# Designing a minibinder against a lipocalin-like protein

The target is a lipocalin-like domain-containing protein from Flavobacteriaceae: MNKKILFFLFGIVLLGCAKNNPEEQLEHLTGYWEIDRVEITEDSVINYKVNATVDYIEFDGEEGFRKKVKPQFDGSYKTSEDIEEISAQIENDSLRLHYKTPFDEWTETVISAEEDKFSVLNRDGKIYHYTKFTSLLDENEEEK

The starting design is a helical minibinder of 71 residues: QLPSEEEIFANPANKQAFFGILDQFLKEAGLGDDELLKLDPEALQGITAIQKAFKAVIDAAQDEQVALARQ

Predicted complex (target, then binder):
């Protein structure tokens, strides 16, 4: 058995003590995400317990998209034709996500991104915190 | 002692009940999936159908605990 794989994974976490690498942040963003809380100001936080819709984010390299989806009991998701295109760029040692639709463009800055959570600073100074969404059907996906 | 909202929605069964009840309230409100899928999280919290679904699940879970405590 090769202990280097386990040591390498553990060592990466330890060696990233200052902040995680923007390229590493990007690798975590693909997935289904639900909002956990929104910090509107330092004194105003909205907490979410369960969400009617979740975000699906997918990246292929530095290009990706975000769609809102509605979880279904059978583990599938309903979605619409609406899509937000994303271009990821590293600027001043931060990962910036450039969103584009036919009607709007905006940028968010990734504050942190890990396997099961990430947070972004939006243009208005709000901080959006997301956690990994678990399918409604597969309650045992967390067990091996 | 009654469970908190956090404890209630950490239970997968209650999370699933929320989605089942929500579909009924959205239908009654005439709110389609396309309309729901356009809303950001802050706007979703203001939707009556979502608030009703939250309340229904919380009430049912708390009523169950009261009934169990009487046994």
């Amino acid at each position: 058995m090769n202990k280097k794989i386990l040591f390498f994974l553990f060592g990466i976490v330890l060696l990233g003590c200052a902040k995680n690498n923007p390229e590493e942040q990007l690798e975590h963003l693909t997935g289904y995400w639900e909002i956990d809380r929104v910090e509107i100001t330092e004194d105003s936080v909205i907490n979410y317990k369960v969400n009617a819709t979740v975000d699906y984010i997918e990246f292929d390299g530095e290009e990706g998209f975000r769609k809102k989806v509605k979880p279904q009991f059978d583990g599938s998701y309903k979605t619409s034709e609406d899509i937000e295109e994303i271009s990821a760029q590293i600027e001043n040692d931060s990962l910036r996500l450039h969103y584009k639709t036919p009607f709007d463009e905006w940028t968010e800055t990734v504050i942190s991104a890990e396997e099961d959570k990430f947070s972004v600073l939006n243009r208005d100074g709000k901080i959006y915190h997301y956690t990994k969404f678990t399918s409604l059907l597969d309650e045992n996906e967390e067990e091996k | 002692q009654l469970p908190s909202e956090e404890e209630i929605f950490a239970n997968p069964a209650n999370k699933q009940a929320f989605f089942g009840i929500l579909d009924q309230f959205l239908k009654e409100a005439g709110l389609g999936d396309d309309e729901l899928l356009k809303l950001d999280p802050e706007a979703l919290q203001g939707i009556t159908a979502i608030q009703k679904a939250f309340k229904a699940v919380i009430d049912a879970a708390q009523d169950e605990q009261v009934a169990l405590a009487r046994q």

The site spans target loop K49–T53 and nearby strands. Binder helix 2 lays F18, F19 and L22 against that loop, helix 3 brings L36 and L37 to the area around target K68–K70, and helix 4 meets target I46 and Y48. Below, residues belong to the binder unless marked as the target's.

All structures and effects come from a predictive model, not from measurement, and real binding may differ.

## Step 1: F19M, L22W, D23G

This variant is predicted to bind far more weakly than the starting design, our first running best. Originally, F19 nestles among target V50–A52, P71, F73 and L136, L22 touches target A52, and D23 pairs with target K70. The variant cannot be placed reliably, so the lost ring, added bulk and missing charge are all suspects.

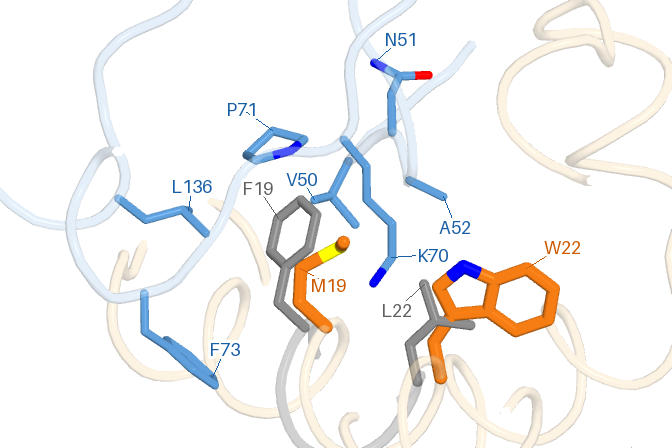
F19M and L22W overlaid on the earlier pose, with old side chains gray, new ones orange and target residues, including A52, P71 and F73, blue. These views use one predicted model apiece and draw its polar contacts as dashes; some don't hold up in repeat predictions, and the text doesn't count them.

## Step 2: N11D, F19Y

The predicted effect is strongly negative. Y19 hydrogen-bonds to the backbone of target N51 but loses packing on target A52, P71 and L136, and the salt bridge from K38 to target D82 disappears. Position 11 has no lasting target contact in either form, yet N11D could act indirectly, so the blame cannot be assigned.

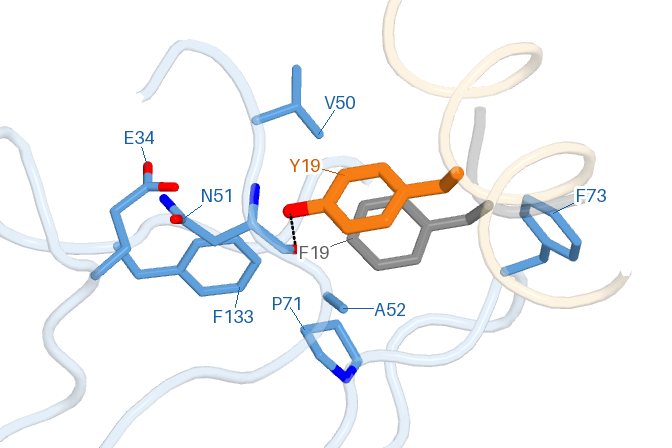
F19Y beside target V50, N51 and F73.

## Step 3: Q16E, F19Y, E42Y

Together these mutations are predicted to destabilize the complex greatly. Q16 and F19 both lie against target F73 in the running best, while E42 forms a salt bridge with target K126. Tyrosine cannot supply that negative charge, a possible cost, though no dependable arrangement emerges to confirm it.

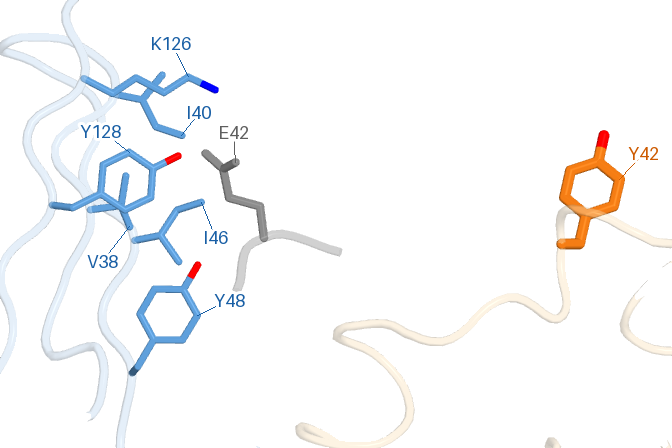
E42Y overlaid on the earlier pose, near target Y48, K126 and Y128.

## Step 4: F19K, D40W, Q45Y

This set is predicted to be highly damaging. The new contacts are uncertain, but lysine would bring a charge into the largely nonpolar surroundings of F19. Tyrosine may also fit poorly where Q45 meets target I46 and Y48, whereas D40 has no regular contact to lose.

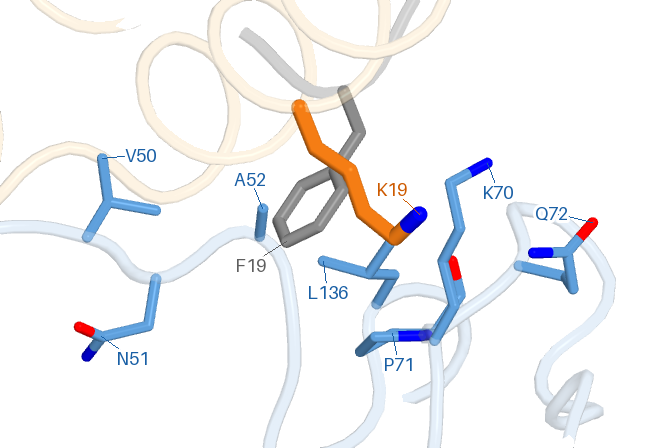
F19K overlaid on the earlier pose, among target V50, A52, P71 and L136.

## Step 5: E5D, E42R

Much weaker binding is predicted. D5 loses the salt bridge to target K49. R42 exchanges target K126 for target E108 as its charged partner and hydrogen-bonds to target Y130, but also approaches the positive target R66. That repulsion may contribute, as may the loss of F19 packing on target P71.

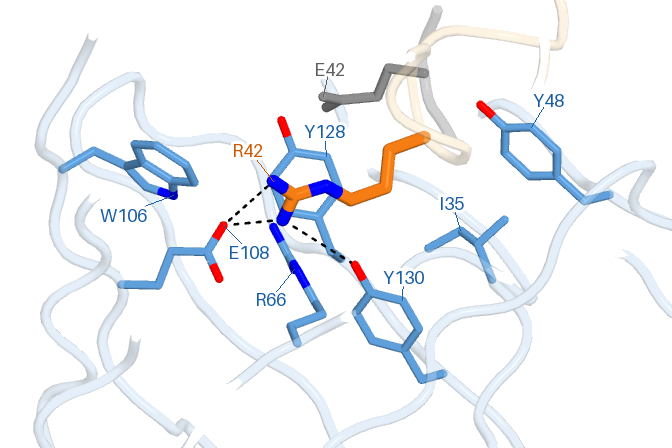
E42R near target R66, E108 and Y130, with the old binder overlaid on the new pose.

## Step 6: L37A, K38L, Q45L

The predicted effect is again strongly negative, and the binder's position is unresolved. L37 normally rests on target T53, K68, V69, T79 and S80, a surface that alanine is probably too small to cover. K38L also removes the charge facing target D82, and the effect of Q45L, beside target I46, cannot be separated.

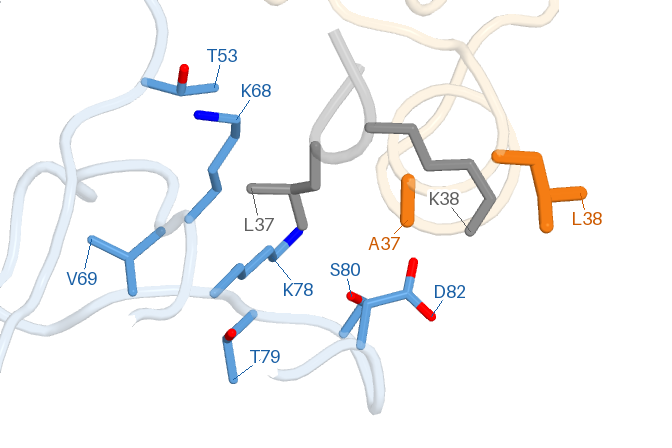
L37A and K38L overlaid on the earlier pose, near target K68, V69, S80 and D82.

## Step 7: L37W, F54Y

This pair is predicted to destabilize the complex severely. Tryptophan may be too large for the space L37 fills beside target K68 and V69, while F54Y adds a hydroxyl near the nonpolar target V50. Without a trustworthy model of the complex, both explanations are tentative.

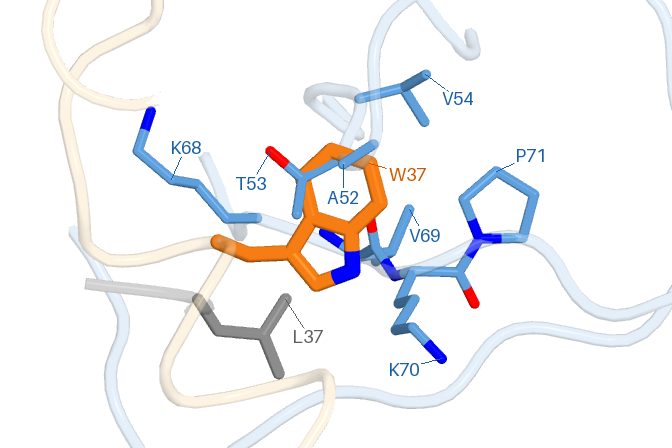
L37W overlaid on the earlier pose, against target T53, K68, V69 and K70.

## Step 8: P12R, F18A, D40K

This variant is predicted to bind more weakly. R12 leaves target E139 for target D138 and the backbone of target S135, A18 still touches target V50, and K40 finds no lasting partner. The binder shifts, and L36 and L37 lose target T53. Removing the F18 ring may favor that movement.

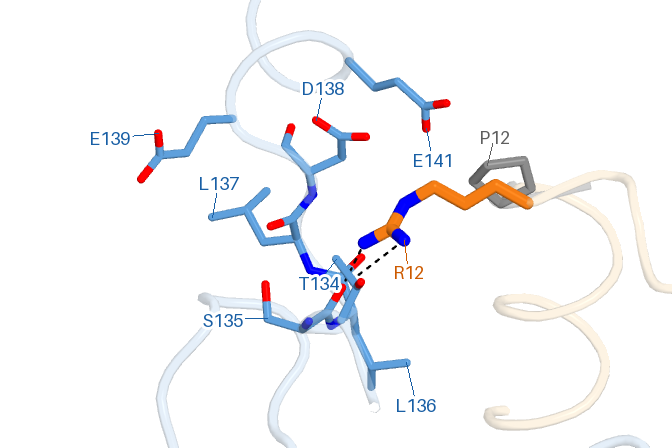
P12R beside target S135, D138 and E139.

## Step 9: E5D, L22F

These mutations are predicted to be very damaging, leaving no convincing bound arrangement. E5D shortens the side chain facing target K49 but keeps its charge. L22F puts a ring where leucine meets target A52, so crowding is one possible cause.

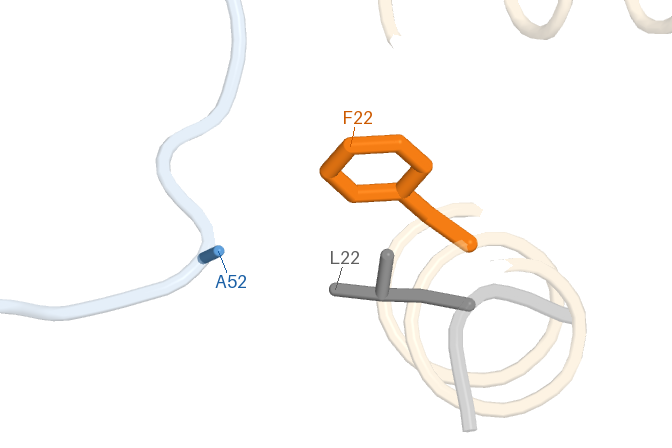
L22F overlaid on the earlier pose, next to target A52.

## Step 10: K15L, F54L

Far weaker binding is predicted. K15 pairs with target E34, and both K15 and F54 touch target V50. Leucines would remove the salt bridge and might cover the valine less well, although the variant's own contacts cannot be established.

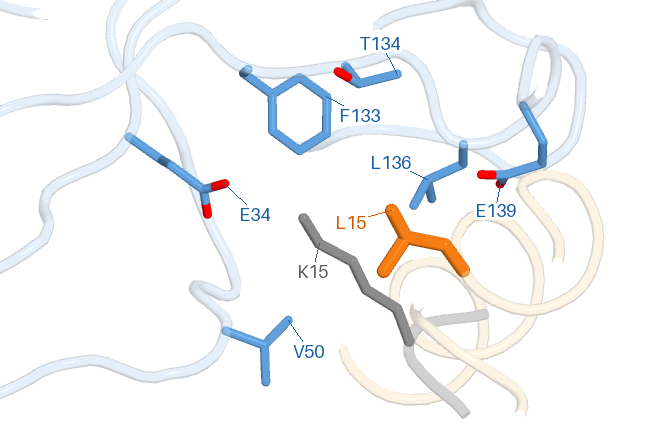
K15L overlaid on the earlier pose, near target E34, V50 and F133.

## Step 11: F19Y, F25K

This pair is predicted to be advantageous, and both mutations enter the running best. Y19 hydrogen-bonds to the backbone of target N51 and, unlike in step 2, retains packing on target A52, P71 and L136. Tyrosine may therefore suit this spot when its polar bond adds to that packing. Position 25 makes no persistent target contact before or after, so any contribution from K25 is presumably indirect. Neither mutation is tested alone.

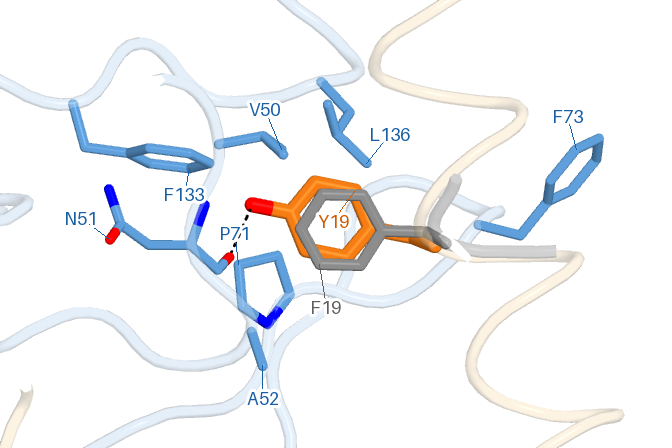
F19Y among target N51, A52, P71 and L136.

## Step 12: E5D, Q45L, I50E

The variant is predicted to bind more tightly, and all three mutations are carried forward. E5 no longer holds target K49 in the running best, and D5 restores that salt bridge. L45 gives up target Y48 but keeps target I46, a natural nonpolar partner. Position 50 lets go of target A52, which L36 now touches, and Y19 gains target F133. E5D and Q45L also appear in earlier unfavorable sets, so the accompanying mutations seem to matter.

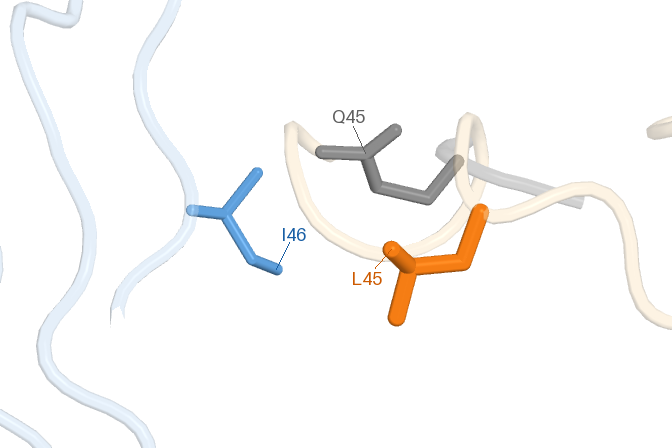
Q45L beside target I46, with the old binder overlaid on the new pose.

## Step 13: L36M, Q62L

Against the new running best, the predicted effect is strongly negative. M36 keeps leucine's contacts with target A52, T53 and K70. L62 still touches target V50 but loses glutamine's hydrogen bond to its backbone. Leaving that backbone group unpaired is a plausible cost, though methionine may also fit less well.

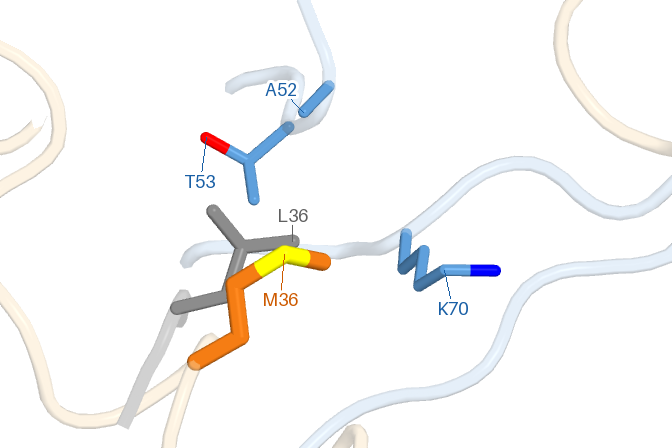
L36M against target A52, T53 and K70.

## Step 14: D33P, K38Y

These mutations are predicted to destabilize the complex. P33 still touches target K70 but loses the salt bridge to target K78, and Y38 replaces the bridge to target D82 with simple packing. Binder D34 picks up target K78, apparently without making up the difference.

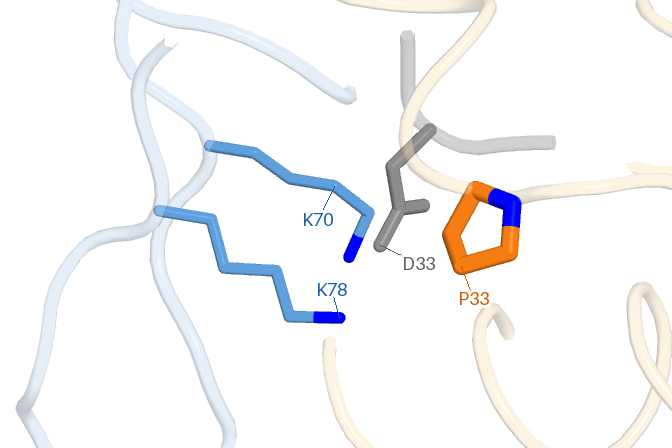
D33P beside target K70 and K78.

## Step 15: F18L, Q62R

This pair is predicted to bind much more weakly, with no reliable placement. F18 and Q62 both contact target V50 in the running best. Leucine offers less surface than the ring, and the longer, charged arginine may be unable to reproduce glutamine's bond to the target backbone.

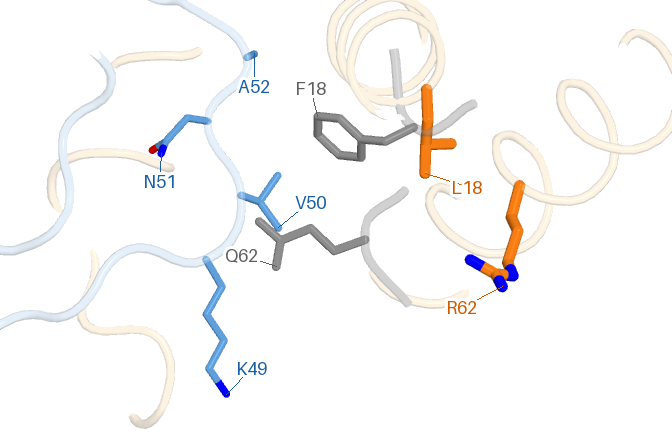
F18L and Q62R around target K49, V50, N51 and A52.

## Step 16: L26Q, L37E, E42W

The combination is predicted to be severely damaging. L26 only grazes target K70, but L37E puts a charge where leucine packs on target K68–K70 and T79. E42W removes the carboxylate that engages target K126 and Y128. Either could matter, though the resulting geometry is uncertain.

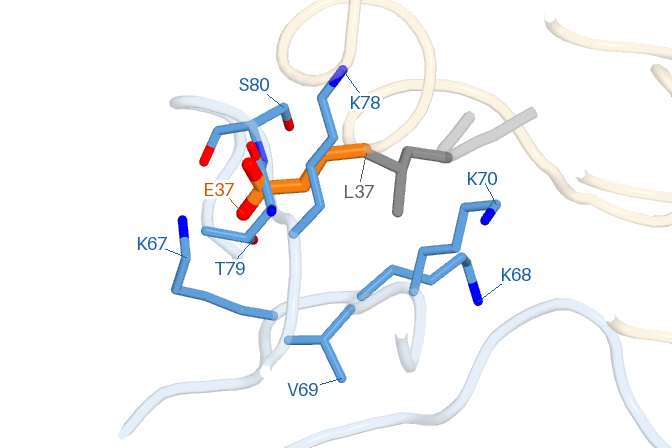
L37E overlaid on the earlier pose, near target K68, V69, K70 and T79.

## Step 17: P12R, G20M, L26D

A large destabilization is predicted, and the binder has no well-defined position. P12, G20 and L26 merely brush target L136, F73 and K70, respectively, so the contacts do not explain the result. The mutations might instead disturb helix 2, where all of them lie.

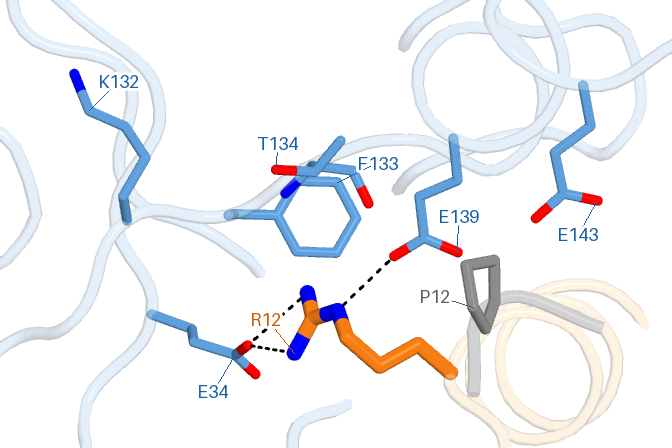
P12R near target E34, F133 and E139.

## The final design

The best design overall comes from step 12: QLPSDEEIFANPANKQAFYGILDQKLKEAGLGDDELLKLDPEALLGITAEQKAFKAVIDAAQDEQVALARQ

It carries E5D, F19Y, F25K, Q45L and I50E. Its interface is modelled with confidence, and it is predicted to bind far more tightly than the starting design.

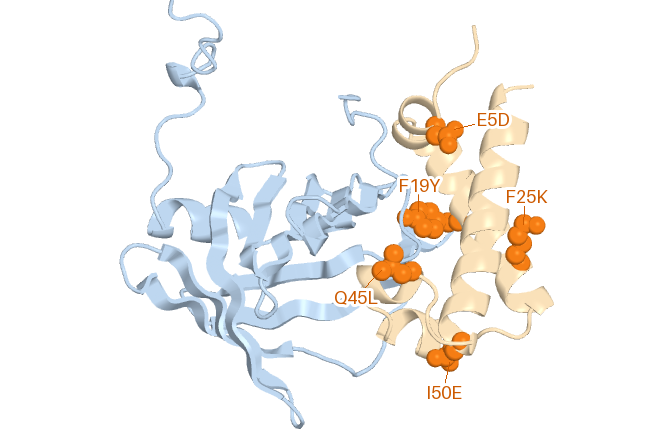
The final complex, with the target pale blue, the binder pale orange and side chains that differ from the start as orange spheres.

## What this target wants

Since every step combines mutations, preferences at single positions are inferences. The predictions favor covering target V50–A52 with nonpolar side chains while hydrogen-bonding to the loop's backbone. F18 and L22 supply the cover, while tyrosine at 19 and glutamine at 62 combine packing with those bonds. Leucines at 36 and 37 suit the surface around target K70, and P41 and L45 meet target Y48 and I46, respectively.

Around this core, the predictions favor complementary charges: acidic residues at 5, 23, 33 and 42 face target K49, K70, K78 and K126, and lysines at 15 and 38 face target E34 and D82.

They disfavor combinations that remove the ring at 18 or 19, enlarge 22, replace Q62, make 37 tiny, bulky or charged, or strip the charges from the surrounding salt bridges.